# A nanobody against a Chloroflexota cysteine methyltransferase

The target is a cysteine methyltransferase from Chloroflexota, or possibly one domain of it. The site spans two helical stretches and nearby loops, including both ends of the chain.

Target sequence: MNEQAASPELPLYERIYALVCQIPPGRVATYGQIANIVGGCSARLVGYAMAALRNMERPEVPWQRVINRSGKISIHDPIGKYHQRELLEQEGVYFDRNDQIDFKEFGWLGPP

The binder, a 112-residue nanobody, starts as: EVQLVESGGGLVQAGGSLRLSCVASGIIIRRHMLAWYRQPPGNERDWVATIIGDLTFYADSVKGRFTVSRDNAKNTLYLQMNSLEPEDTATYYCWDYKKRIWGQGTLVTVSS

Structure prediction before any mutation:
Amino acid sequence: MNEQAASPELPLYERIYALVCQIPPGRVATYGQIANIVGGCSARLVGYAMAALRNMERPEVPWQRVINRSGKISIHDPIGKYHQRELLEQEGVYFDRNDQIDFKEFGWLGPP
Amino acid sequence: EVQLVESGGGLVQAGGSLRLSCVASGIIIRRHMLAWYRQPPGNERDWVATIIGDLTFYADSVKGRFTVSRDNAKNTLYLQMNSLEPEDTATYYCWDYKKRIWGQGTLVTVSS
């Protein structure tokens, strides 16, 4: 009579979102940095997890703070790209004339 | 070589408290997502708690009774277990999501 169900593990996407929630305002992380800390996933999968937020009621997850390793916004859609840039600029993040963010100034060093 | 070494298990009466430790070597726990799991006798390993930075997550069965924490200076993960019940009897393991490694486990027996 051992009928108790095993407790479900925190799903991979929820672990990604939990980590992203720890990026402070005005700081940015790369998809690869997030993947490396979470473990068991790729930078591409982190990208999919960020994109999936469009269909969720998860406003607390600061997806805008995740950018590519070149310091640029990866979104190709001009409306989405402008939206991410606007959110980051409201947090005090600066884009240079090449539309790049300086990781020395704005890069996240990982969770506390 | 990465190692996780659990300790602090033992025999405790129902209603009692116990604190488990997981000492890590070969990694810096501040930069890792870590978890506690437990394996009741004759059953599968069940997720107990996860910690990343200042965020913690708990299985419903332990919420309010168990607290996961860490001491970065000692490179040690803790699990404070209060209001213990016989159903908490299990071998407890710590888990590193990035390295995908387990410790050896520490046995907790809760008697009536």

Numbering is sequential along each chain. All structures and all gains or losses in binding are computed, and none has been checked by experiment. Each mutant is made from the incumbent, the best binder so far, and compared with it.

## CDR2 and the target's Q22

How is binding affected by D to N at position 54 and L to G at position 55?

Very positively, in the prediction, and this mutant becomes the incumbent. The binder's D54 only grazes target Q22 and P112, whereas N54 makes a backbone hydrogen bond to Q22. G55 gives up the leucine's packing against target A18 and Q22, and binder D60 gains a backbone hydrogen bond to target S7. A flexible glycine may let the loop settle against Q22, though removing the negative charge could matter too.

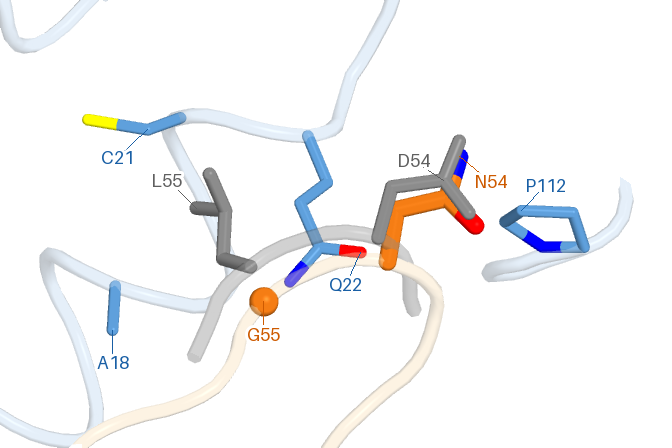
D to N at 54 and L to G at 55 near target A18 and Q22, with old side chains gray, new ones orange and target residues blue. Each close-up shows one of several predicted models, with close polar atoms joined by dashes; some don't hold up in repeat predictions, and the text doesn't count them.

## CDR3 and its partners in CDR1 and CDR2

Are M to Y at position 33 and Y to W at position 97 worth making?

Probably not, since binding is predicted to fall sharply. In the incumbent, M33 rests against target R15 and V38, while Y97 hydrogen-bonds to target E9 and lies against E9 and R15. The mutant cannot be placed reliably on the target. Both replacements are bulkier, so crowding is plausible at either position.

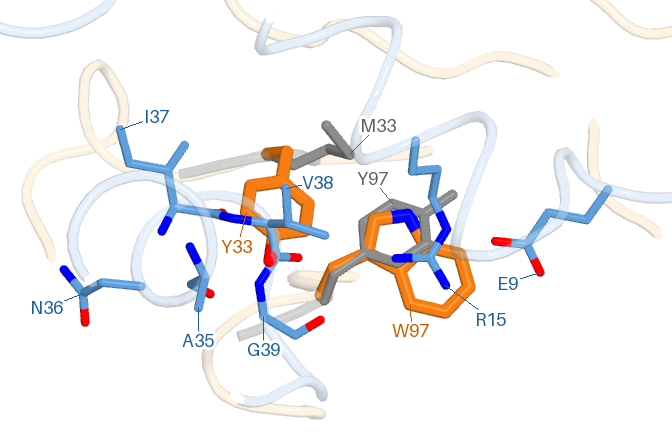
M to Y at 33 and Y to W at 97, overlaid on the earlier pose near target E9, R15 and V38.

What happens to affinity with G to V at position 55 and Y to L at position 97?

Predicted affinity drops steeply, and no dependable complex emerges. Leucine cannot reproduce the tyrosine's side-chain hydrogen bond to target E9. Valine puts a branched, less flexible residue where glycine just brushes target Q22. Either could be responsible.

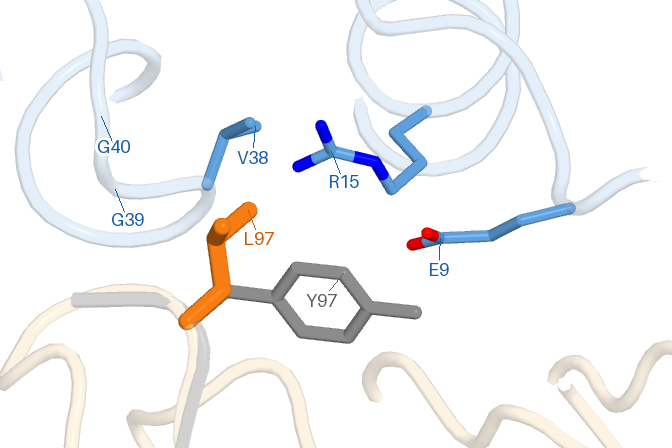
Y to L at 97, overlaid on the earlier pose near target E9 and R15.

Would Y to Q at position 97 and K to Q at position 98 help or hurt?

They are predicted to hurt badly, leaving the binder's placement uncertain. The incumbent's K98 hydrogen-bonds to target N36 and lies against N36 and G39. Glutamine can form hydrogen bonds, but it lacks both the lysine's charge and the ring that Y97 sets against target E9 and R15. Polarity alone seems insufficient for this pair.

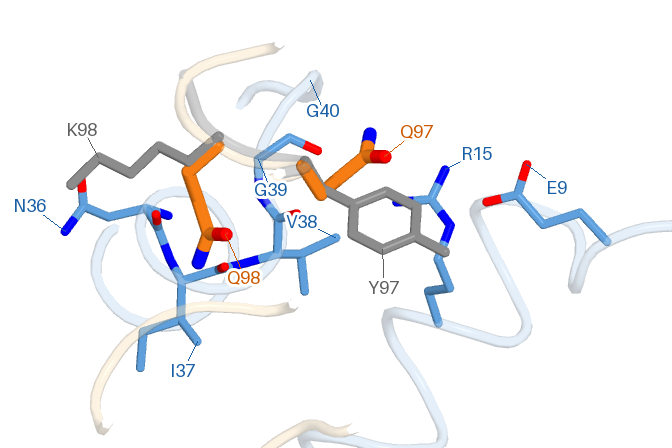
Y to Q at 97 and K to Q at 98, overlaid on the earlier pose near target E9, R15 and N36.

## The target's chain ends

How would R to L at position 31 and A to K at position 59 alter the interaction?

They are expected to strengthen it, and both are carried forward. Binder R31 only skims target I37, while L31 also lightly touches L109, G110 and P111, a largely nonpolar patch that may suit leucine better. The longer K59 packs against target S7, which alanine scarcely reaches, although binder D60 loses its bond to S7. The gain cannot be assigned to either change alone.

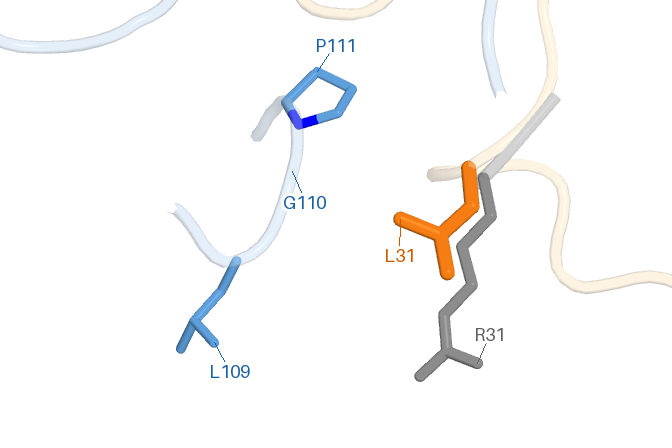
R to L at 31 beside target L109, G110 and P111.

What is the impact of R to V at position 30 and G to Q at position 53 on the bound state?

The modelled bound state is greatly destabilised, with no trustworthy arrangement. The incumbent's R30 hydrogen-bonds to the backbone of target L109 and P111 and leans on P112, whereas valine's short side chain has no donor. Binder G53 sits at the edge of target Q22, P111 and P112, where glutamine may not fit.

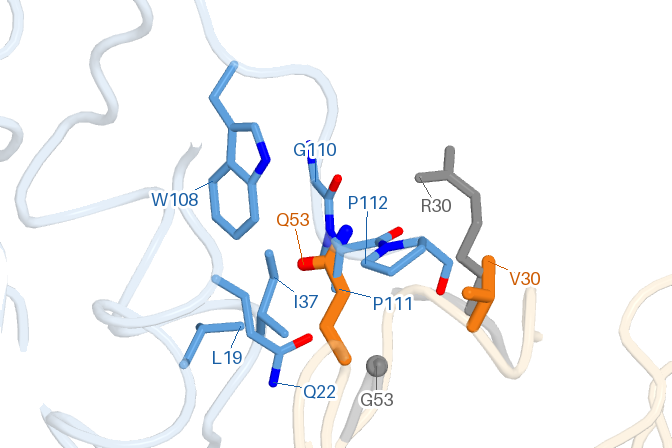
R to V at 30 and G to Q at 53, overlaid on the earlier pose near target Q22, P111 and P112.

## CDR3 and the target's E9 and R15

How is binding affected by Y to H at position 97 and K to S at position 99?

Positively, by prediction, and the incumbent takes both changes. H97 keeps the hydrogen bond to target E9 and the packing against R15, and adds a hydrogen bond to R15, though it no longer packs against E9. Elsewhere, binder T50 gains a bond to target E9 and binder I52 loses its packing with target P111.

Histidine's compact ring can both donate and accept hydrogen bonds, which may suit a spot beside a glutamate and an arginine. Neither residue at 99 contacts the target consistently, but an indirect contribution remains possible.

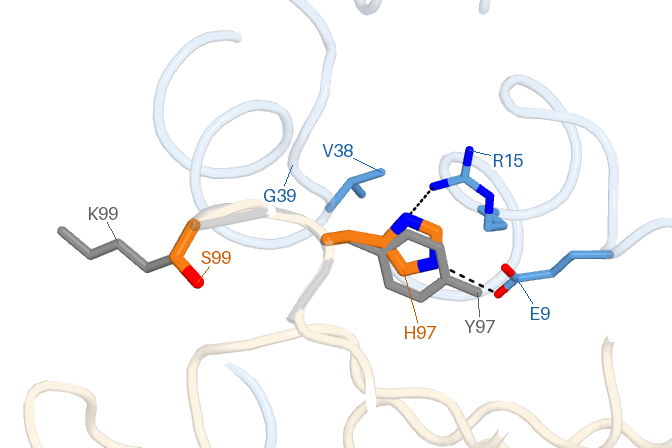
Y to H at 97 and K to S at 99, with target E9 and R15.

## The CDR2 turn, with position 100 of CDR3

Is it worth changing G to A at position 53 and R to H at position 100?

Probably not, as a large loss of binding is predicted and no convincing complex forms. Binder R100 has no lasting target contact to lose. Alanine adds only a methyl group near target Q22, P111 and P112, so the turn may be short of room or need a backbone shape that favors glycine. An indirect effect from position 100 cannot be excluded.

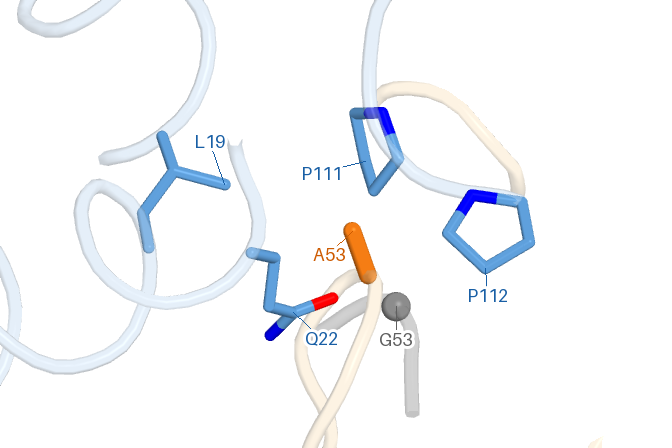
G to A at 53, overlaid on the earlier pose near target Q22, P111 and P112.

What happens to affinity when G to K at position 53 and R to L at position 100 are introduced?

Computed affinity falls a long way, and the binder finds no clear position. Lysine brings a long, charged chain to where glycine lightly meets the target's terminal prolines. That could disrupt the fit, although binder R100 is again replaced alongside it.

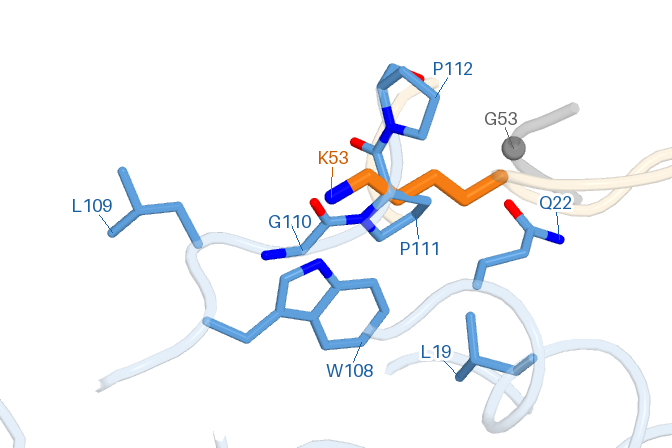
G to K at 53, overlaid on the earlier pose near target Q22, P111 and P112.

Would G to K at position 53 and N to F at position 54 help or hurt?

They would hurt greatly, according to the prediction, which yields no reliable pose. R100 stays this time, so changes in the turn are enough to do the damage. Binder N54 bonds to target Q22 through backbone, which phenylalanine could preserve in principle, but two large neighbors may distort the loop.

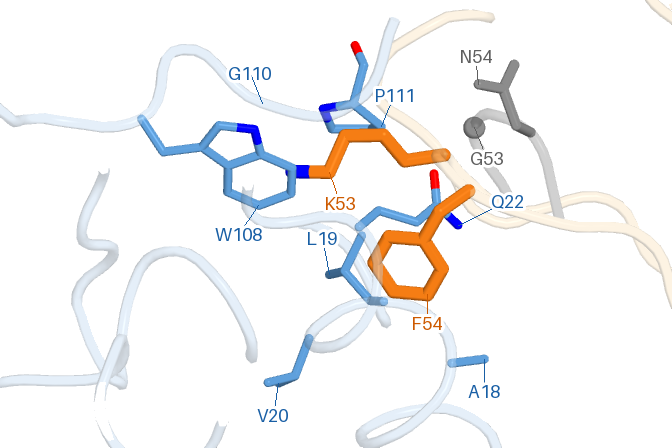
G to K at 53 and N to F at 54, overlaid on the earlier pose near target L19 and Q22.

How would G to S at both positions 53 and 55 alter the interaction?

They are expected to weaken it severely, and the bound geometry is unresolved. Both glycines make only glancing contact near target Q22, so lost contacts explain little. Since serine is small, the result suggests that backbone freedom matters at one or both positions.

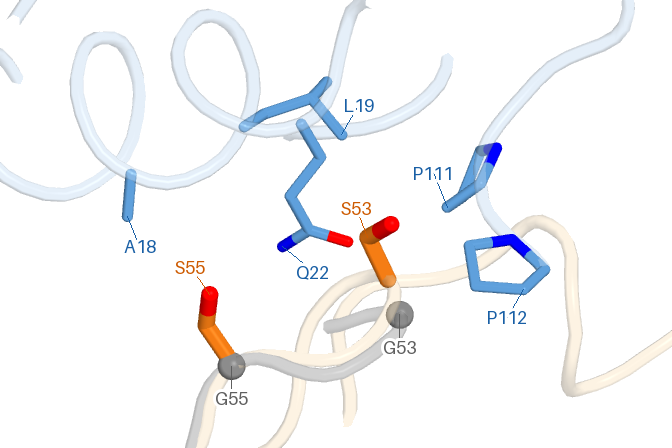
G to S at 53 and 55, overlaid on the earlier pose near target A18, Q22 and P112.

## The target's helices

How would you characterise the impact of L to R at position 31 and K to Q at position 98?

The bound state is predicted to be strongly destabilised. Q98 still lies against target N36 but lacks the lysine's hydrogen bond, and R31 no longer brushes target L109 and G110. Binder R30 loses its bonds to the backbone of target L109 and P111, and binder M33 loses its backbone-to-backbone bond with target I37. New packing of binder D46 against target S7 does not compensate. Either change might loosen CDR1 in this way.

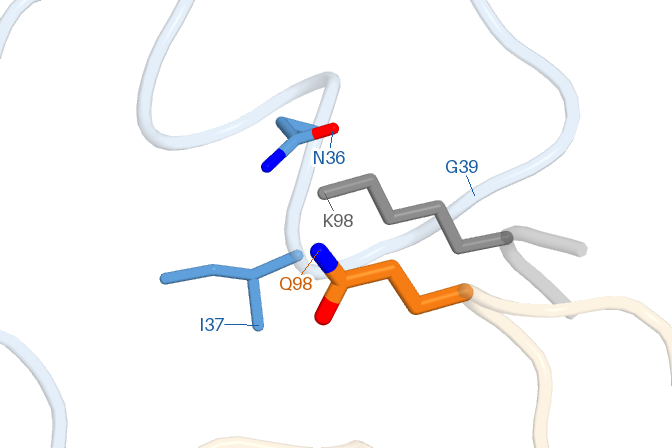
K to Q at 98 beside target N36, I37 and G39.

How is binding affected by I to L at position 52 and F to V at position 57?

Negatively, in the prediction. L52 keeps the backbone bond to target Q22 but packs against R15 instead of L19 and I37. V57 still meets target L10 but loses the phenylalanine's contact with A18. Binder H97 also loses its bond to target R15 while gaining packing against G39. Both replacements are hydrophobic, so shape and reach appear to count here.

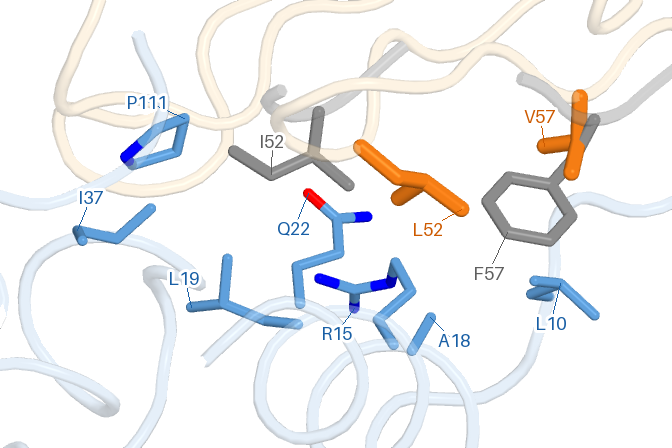
I to L at 52 and F to V at 57, with target L10, R15, A18, L19 and I37.

## CDR1 and the target's C-terminal tail

Are R to V at position 30 and R to K at position 100 worthwhile?

Probably not, because predicted binding is much weaker and no pose is credible. Valine cannot supply the hydrogen bonds that R30 makes to the backbone of target L109 and P111. The change at 100 keeps the charge and involves no steady contact, so losing R30 is the likelier cause, though it is not isolated.

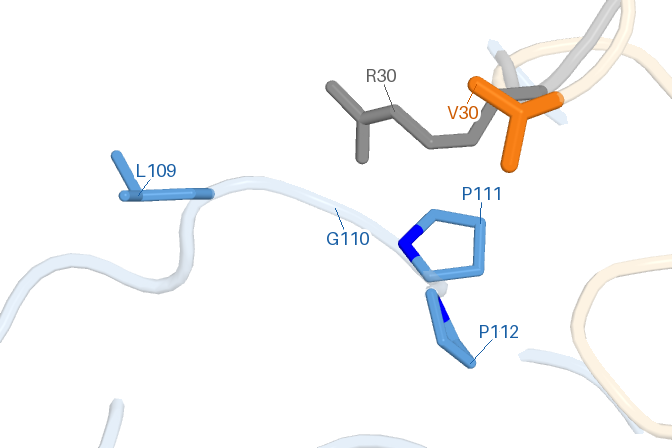
R to V at 30, overlaid on the earlier pose near target L109, P111 and P112.

What happens to affinity with L to R at position 31 and R to T at position 100?

Modelled affinity falls heavily, without a well-defined complex. Arginine returns a charge to the nonpolar patch around target L109 and P111. Yet the starting binder docks with R31, so the light contacts there do not fully explain the loss. Binder R100 may have a supporting role.

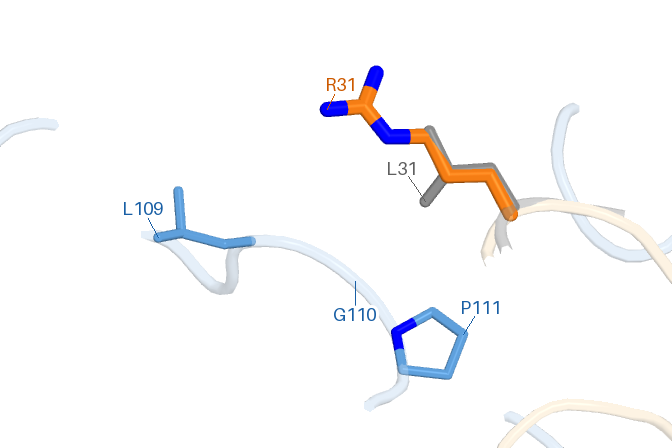
L to R at 31, overlaid on the earlier pose near target L109, G110 and P111.

Would L to R at position 31 and G to F at position 53 help or hurt?

They are predicted to hurt a great deal, and the mutant has no secure placement. The incumbent's L31 and G53 both border target P111, so an arginine and an aromatic ring may crowd the tail or bend the CDR2 turn.

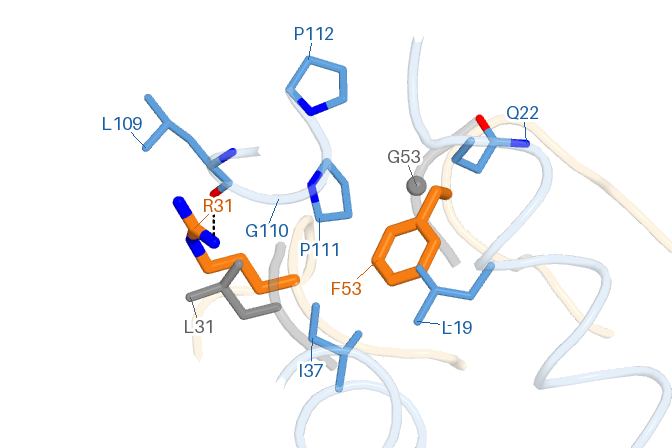
L to R at 31 and G to F at 53, with target Q22, I37 and P111.

## The whole interface

The best design overall carries D to N at 54, L to G at 55, R to L at 31, A to K at 59, Y to H at 97 and K to S at 99. It is predicted to bind far better than the start, with a confidently modelled interface.

Final sequence: EVQLVESGGGLVQAGGSLRLSCVASGIIIRLHMLAWYRQPPGNERDWVATIIGNGTFYKDSVKGRFTVSRDNAKNTLYLQMNSLEPEDTATYYCWDHKSRIWGQGTLVTVSS

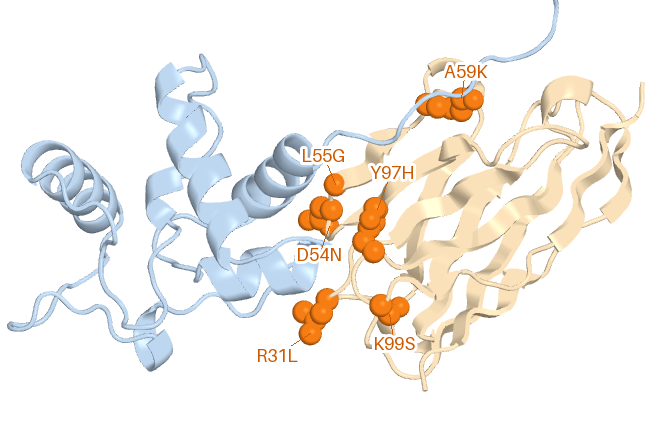
The final complex, with the target pale blue, the binder pale orange and side chains that differ from the start as orange spheres.

The predictions favor a hydrophobic center with well-matched shapes: binder M33 against target R15 and V38, I52 against L19 and I37, and F57 against L10 and A18. Around it they favor hydrogen bonds from a compact polar ring, H97, to target E9 and R15, and from long basic side chains, K98 to target N36 and R30 to the tail's backbone. Binder Y37, W47 and T50 also engage target E9, and binder R70 holds the backbone of target P112.

They also favor a glycine-asparagine-glycine turn at binder positions 53 to 55 beside target Q22, and nonpolar L31 together with long K59. They argue against any side chain at 53, valine at 30, glutamine at 98, enlarging 33 and 97 together, and removing the ring at 97. Every replacement of binder R100 accompanies a predicted loss, so keeping it is prudent. Because all changes come in pairs, these preferences are firmer for combinations than for single residues.